# Nanobody mutations against an S4 domain protein

The target is a bacterial RNA-binding S4 domain-containing protein.

Target sequence: MIELQQFLKIVLNVSGGEAKHIIQEGLVYVNGVVETHRSRKLALEDEVEVNLEEVAGQKYRVSDFIEAQ

Starting nanobody (both chains numbered sequentially): EVQLVESGGGLVQPGRSLTLSCAASGFTVEDYIMGWYRQAPGKQRELVAAIISENRVYADSVKGRFTISRDNAKNSIYLQMNSLRPEDTALYYCARNSIYDDVGGWVWGQGTQVTVSS

Modelled complex:
């Protein structure tokens, strides 16, 4: 399963350090709940929201990005 | 030295197909996140597709039309682009990032131009 840090590195096109910082600052929500653990495993039904100005108001449904195996 | 060399871009009509290739050197593609990103003039660079271990990740706008693949023997990744549209016009970059490392950034190729026009 893809981890939250890996998903953000890919979708936001950021470094591992940038993704870690965003997560640990409490800027990321999974299913409406803040997530601060960068190794959180994401299920296909999960929704990720990032509280950054350039992506505010966008929700990233994991199944929209990942093909079923 | 780490290098990514893209090829396969060109001018094509809407509805046609292209295959992009990215040959990697200085590392093993299987051990990294590999991806294709694109940038149209005046726009930000955006995800097209990525491959991480056995998972493939696609931008919503290309899902079902584009396919990323990896050939470990040739140390290369590919992007099969079907049903091309004018909005797919962009400079396409091959990219690499670490799977687990907290500090590594993206490494980029030079890009290959794809132009979809009548």

All structures and binding changes described here are computed predictions, not experimental observations.

## CDR2 and the two ends of the target

The first variant combines p.Asn55Ile in CDR2 with p.Ile99Glu in CDR3. Binder Asn55 only grazes target Ile2 and Gln69, while binder Ile99 hydrogen-bonds through its backbone to target Gln6. This variant should bind more tightly than the starting nanobody, according to the prediction, and becomes the working design.

Ile55 packs against target Met1, Ile2 and Ile66, whereas Glu99 makes only glancing contact. Elsewhere, binder Leu47 gains packing, and binder Lys63 and Trp106 each lose a hydrogen bond. Covering a hydrophobic patch with isoleucine plausibly helps, though this pair alone cannot assign the credit.

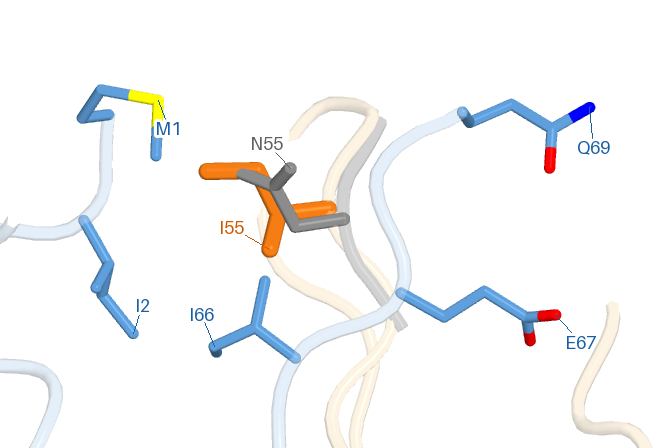
The p.Asn55Ile site, with the old side chain gray, the new one orange, and target Met1, Ile2, Ile66, Glu67 and Gln69 blue. Dashes in these pictures mark polar contacts in a single prediction; the text goes by what most predictions agree on, which may be fewer bonds.

Next come p.Tyr58Leu and p.Ala59Val. Binder Tyr58 shares a backbone hydrogen bond with target Phe65 and rests against target Glu67; binder Ala59 just brushes that phenylalanine. The prediction marks this as probably a worse binder, so both mutations are dropped. Leu58 keeps the tyrosine's contacts and Val59 adds packing against target Phe65, leaving the decline unexplained.

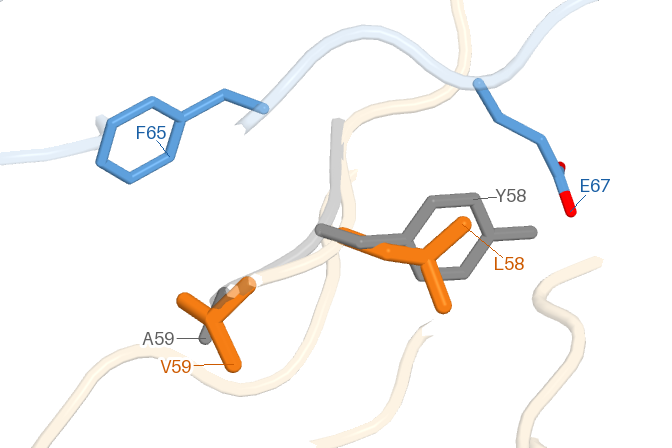
Mutations p.Tyr58Leu and p.Ala59Val beside target Phe65 and Glu67.

## CDR3 and the target's glycine pair

The following variant pairs p.Ser53Asp in CDR2 with p.Gly104Ser in CDR3. Binder Ser53 has no lasting target contact, and binder Gly104 lightly touches target Ser15 and Gly16. With both mutations in place, predicted binding rises, and they join the working design. Neither new residue gains a contact, although binder Trp106 now packs against target Val14. The benefit may be indirect, and either mutation could be responsible.

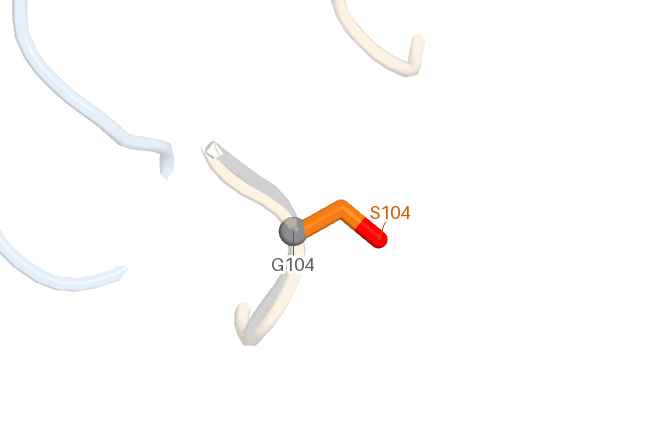
The p.Gly104Ser site, with no target residue near enough to draw.

The mutation p.Asp102Tyr replaces a CDR3 aspartate that forms salt bridges with target Lys20 and Arg38 and hydrogen bonds with target Gln5 and Gly17. If the binder takes this mutation, it is predicted to bind far less strongly, so Asp102 stays. Tyrosine holds no stable contact, and binder Glu99 and Trp106 lose interactions too. A bulky, neutral ring cannot replace a carboxylate between two positive side chains, which probably unseats the surrounding loop.

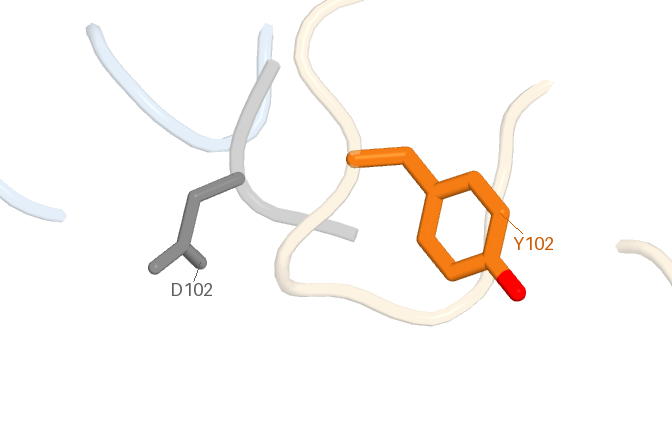
The p.Asp102Tyr site, with the old binder overlaid on the new pose and no target residue near enough to draw.

## CDR2 around target Ile10 and Phe65

Another variant carries p.Val57Tyr and p.Gly105Asp. Binder Val57 sits against target Ile10 and Phe65, while Gly105 in CDR3 skims target Ser15. Given these mutations, the variant is expected to fall far short of the working design and is set aside. The complex cannot be modelled reliably, so its contacts are unknown. Tyrosine may crowd the valine's site, or aspartate may restrict a flexible part of CDR3.

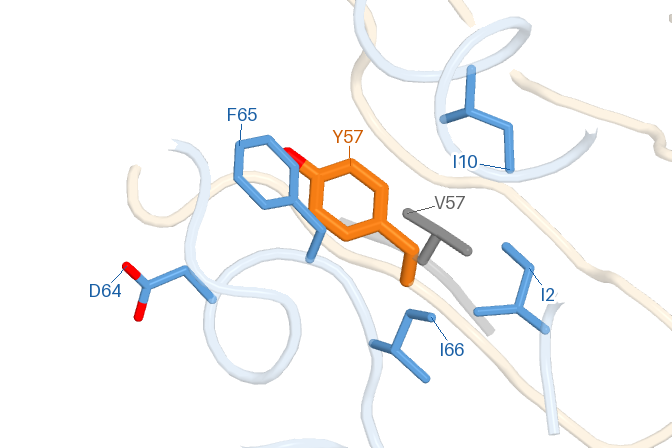
Mutation p.Val57Tyr among target Ile2, Ile10, Asp64, Phe65 and Ile66.

The pair p.Val57Glu and p.Ser98Asn changes the same valine and a CDR3 serine whose backbone hydrogen-bonds to target Lys9. Predicted binding trails that of the working design by a wide margin, and neither mutation is kept. Again, no dependable bound arrangement emerges. Burying a charge against hydrophobic side chains is a likely cost, though the asparagine may contribute.

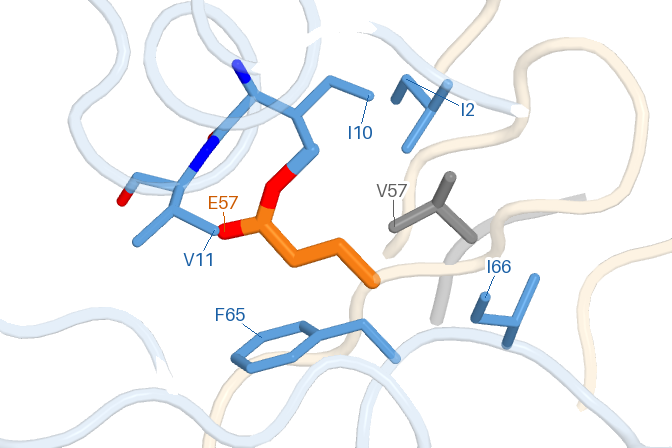
Mutation p.Val57Glu among target Ile2, Ile10, Val11, Phe65 and Ile66.

Next, p.Ile55Glu accompanies p.Val57Ile. Binder Ile55 covers target Met1, Ile2 and Ile66, beside the valine's contacts with target Ile10 and Phe65. By prediction, this variant should bind much less tightly, so the working design stands. Glu55 hardly reaches the isoleucine's partners, while Ile57 keeps the valine's contacts and adds target Ile2 and Ile66. That extra packing apparently cannot offset putting a charge on the hydrophobic patch.

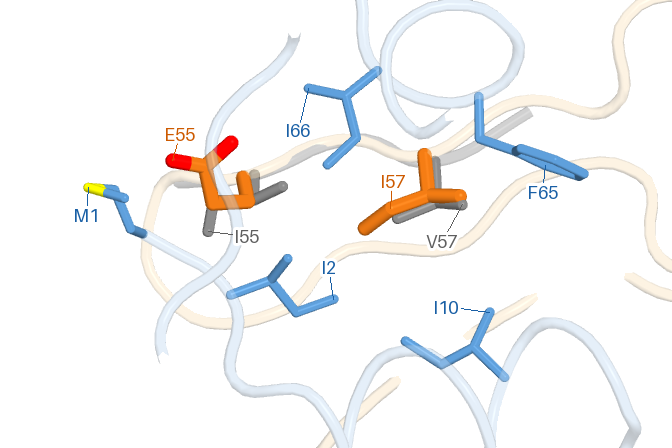
Mutations p.Ile55Glu and p.Val57Ile with target Met1, Ile2, Ile10, Phe65 and Ile66.

Between those positions, p.Arg56Glu reverses the charge of a binder residue that only brushes target Phe65, Ile66 and Glu67. The computed verdict is probably a worse binder, and Arg56 remains. Glutamate keeps the first two light contacts but loses the third. Repulsion from this acidic stretch of the target, which includes Asp64 and Glu67, is a reasonable explanation.

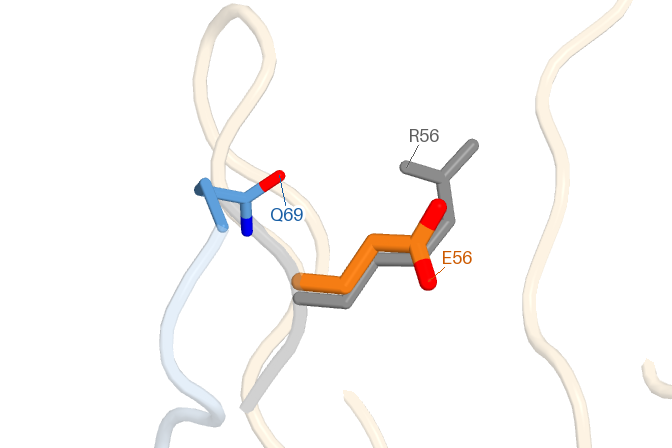
Mutation p.Arg56Glu near target Gln69.

Combining p.Ile55Asn with p.Val57Ile restores the starting residue over target Met1, Ile2 and Ile66 and enlarges the one against target Ile10 and Phe65. With these in place, modelled binding falls sharply, and the pair is discarded. Asn55 touches its neighbors only faintly, Ile57 retains the valine's partners, and binder Arg56 gains a backbone hydrogen bond to target Glu67. Lost hydrophobic packing at binder position 55 is again a likely cause, but Ile57 is present both times and may share responsibility.

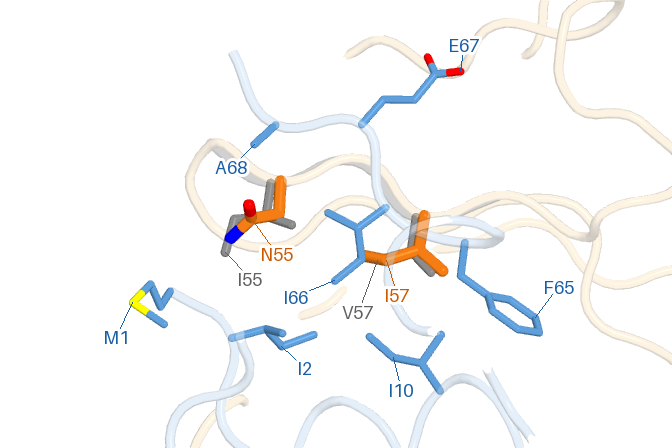
Mutations p.Ile55Asn and p.Val57Ile with target Met1, Ile2, Ile10, Phe65, Ile66, Glu67 and Ala68.

The mutation p.Arg56Asn puts a neutral amide in place of the arginine skirting target Phe65, Ile66 and Glu67. If changed this way, the binder is expected to bind about as strongly, and the working design keeps arginine. Asparagine makes the same light contacts. Positive charge thus seems dispensable here, suggesting that glutamate's penalty comes from its negative charge.

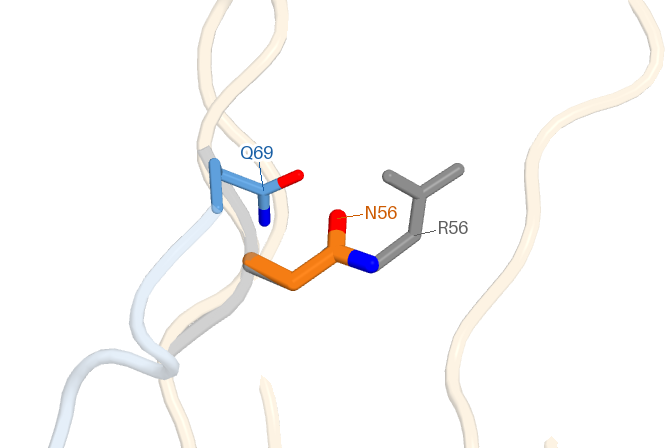
Mutation p.Arg56Asn near target Gln69.

## Along the target's first helix and adjoining loop

In CDR3, p.Glu99Ile returns another position to its starting residue. In the working design, Glu99 hydrogen-bonds through its backbone to target Gln6. Given this mutation, the variant is expected to surpass the working design in binding, and it takes over that role.

Ile99 keeps the bond, binder Asp102 adds packing against target Arg38, and binder Ser104 gains a backbone hydrogen bond with target Gly16. Isoleucine may favor a loop shape that seats these residues better. The result also suggests that the first variant's gain comes from Ile55, despite Glu99.

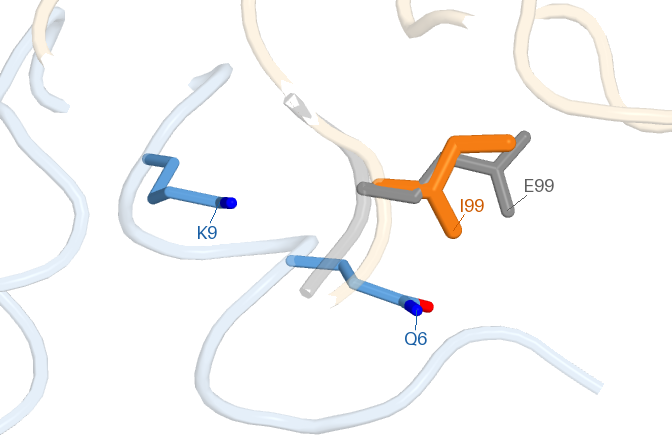
Mutation p.Glu99Ile beside target Gln6 and Lys9.

The mutation p.Ala50Leu enlarges a CDR2 side chain lying against target Ile10. Computed binding trails far behind that of the working design, which retains Ala50. The variant cannot be placed on the target with confidence. Alanine's methyl group probably fills the available space, leaving no room for leucine despite its compatible chemistry.

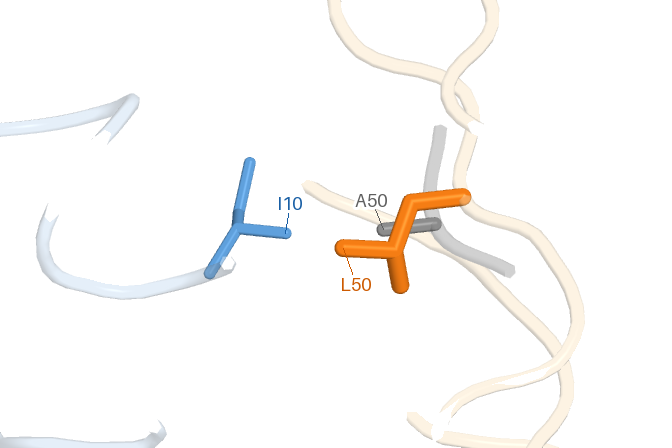
Mutation p.Ala50Leu beside target Ile10.

With p.Trp106Tyr, one aromatic residue replaces another in CDR3. The tryptophan hydrogen-bonds to the target backbone at Lys9 and Val14 and lies against target Lys9, Ile10 and Asn13. This variant should bind much less tightly, the prediction says, and is not adopted. Tyr106 keeps only the bond to target Lys9 and the packing against target Asn13, while binder Ile99, Asp102 and Ser104 each lose an interaction. The broader indole ring seems to brace the whole loop.

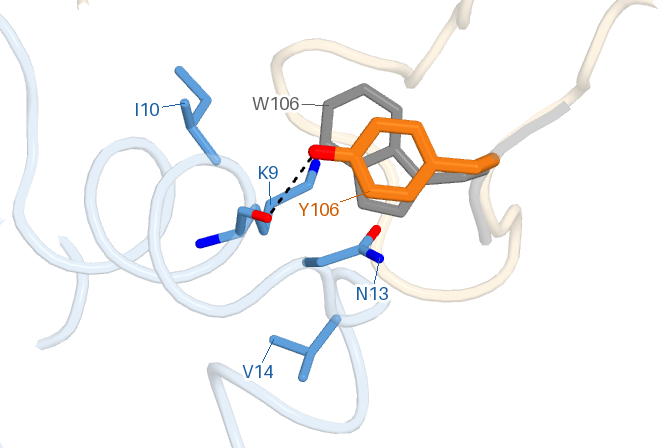
Mutation p.Trp106Tyr with target Lys9, Ile10, Asn13 and Val14.

Another variant joins p.Val57Ile to p.Val103Tyr. Binder Val57 now contacts target Ile10, Phe65 and Ile66, while Val103 in CDR3 grazes target Ser15, Gly16 and Gly17. The forecast is probably a worse binder, so both valines stay. Ile57 no longer packs against target Ile66, Tyr103 has no persistent contact, and binder Asp102 and Ser104 lose their recently gained interactions. Poorer fit in either loop could explain the decline.

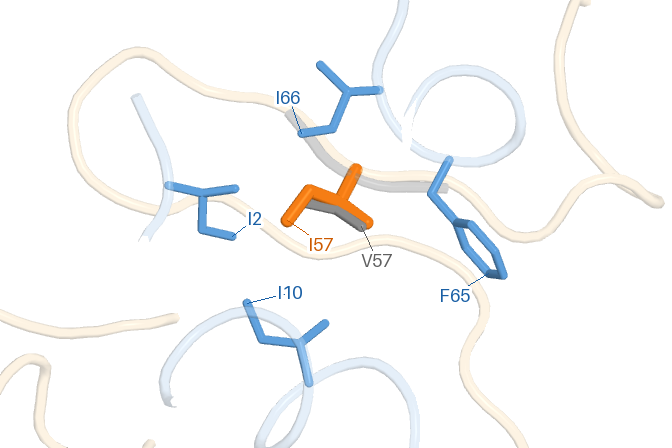
Mutation p.Val57Ile among target Ile2, Ile10, Phe65 and Ile66.

The pair p.Glu30Arg and p.Ser98Ala alters a CDR1 glutamate with no regular target contact and the CDR3 serine bonded to target Lys9. With both in place, predicted binding stays roughly level, and neither is carried forward. Arg30 likewise finds no partner, and Ala98 preserves the hydrogen bond. Because that bond uses the binder's backbone, the serine hydroxyl appears unnecessary.

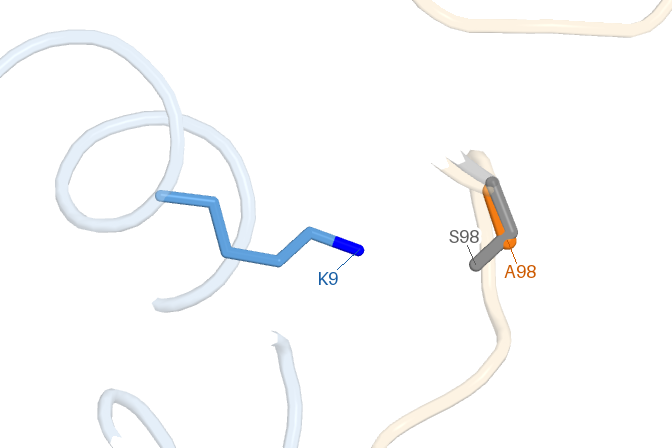
Mutation p.Ser98Ala beside target Lys9.

Next are p.Ile33Tyr and p.Val103Thr. Ile33 in CDR1 presses against target Ile10, while binder Val103 skims target Ser15 through Gly17. If the binder takes both mutations, it is expected to bind far less strongly, so the working design is unchanged. The modelled placement is too uncertain to read contacts from. Tyrosine may overcrowd target Ile10, although an effect of threonine cannot be excluded.

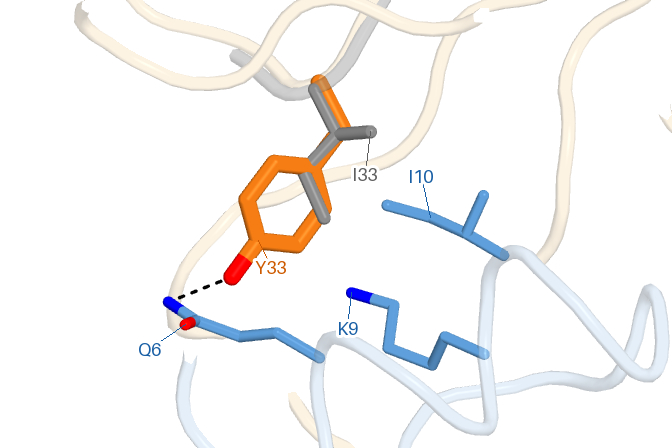
Mutation p.Ile33Tyr with target Gln6, Lys9 and Ile10.

## The whole interface

The best design overall carries p.Ser53Asp, p.Asn55Ile and p.Gly104Ser. It is predicted to bind far better than the starting nanobody, with a confidently modelled interface.

Final sequence: EVQLVESGGGLVQPGRSLTLSCAASGFTVEDYIMGWYRQAPGKQRELVAAIIDEIRVYADSVKGRFTISRDNAKNSIYLQMNSLRPEDTALYYCARNSIYDDVSGWVWGQGTQVTVSS

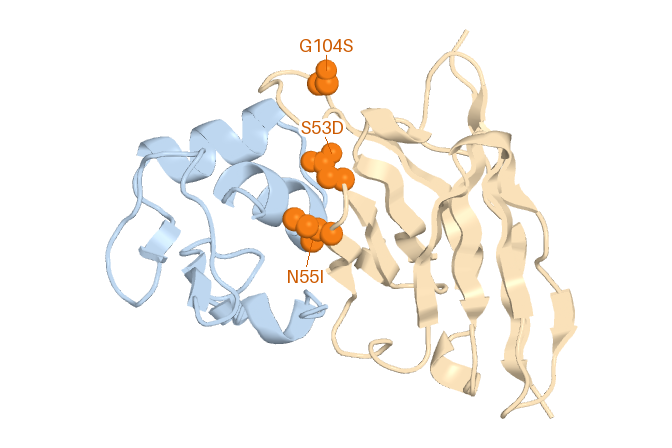
The final complex, with the target pale blue, the binder pale orange and side chains that differ from the start as orange spheres.

The predictions favor a closely fitted hydrophobic surface around target Ile10 and Phe65, built from binder Ile33, Leu47, Ala50 and Val57, with Ile55 extending it over target Met1, Ile2 and Ile66. In CDR3, they favor tryptophan at 106 for packing and hydrogen bonding, aspartate at 102 facing target Lys20 and Arg38, and isoleucine over glutamate at 99. Binder Asp53 and Ser104 are supported only as a pair, while Asn56 and Ala98 appear tolerated.

They disfavor added bulk at binder position 50, negative charge at 56, and tyrosine at 102 or 106. Polar residues at 55, larger or charged ones at 57, and tyrosine at 33 also look best avoided, though that evidence comes from paired mutations.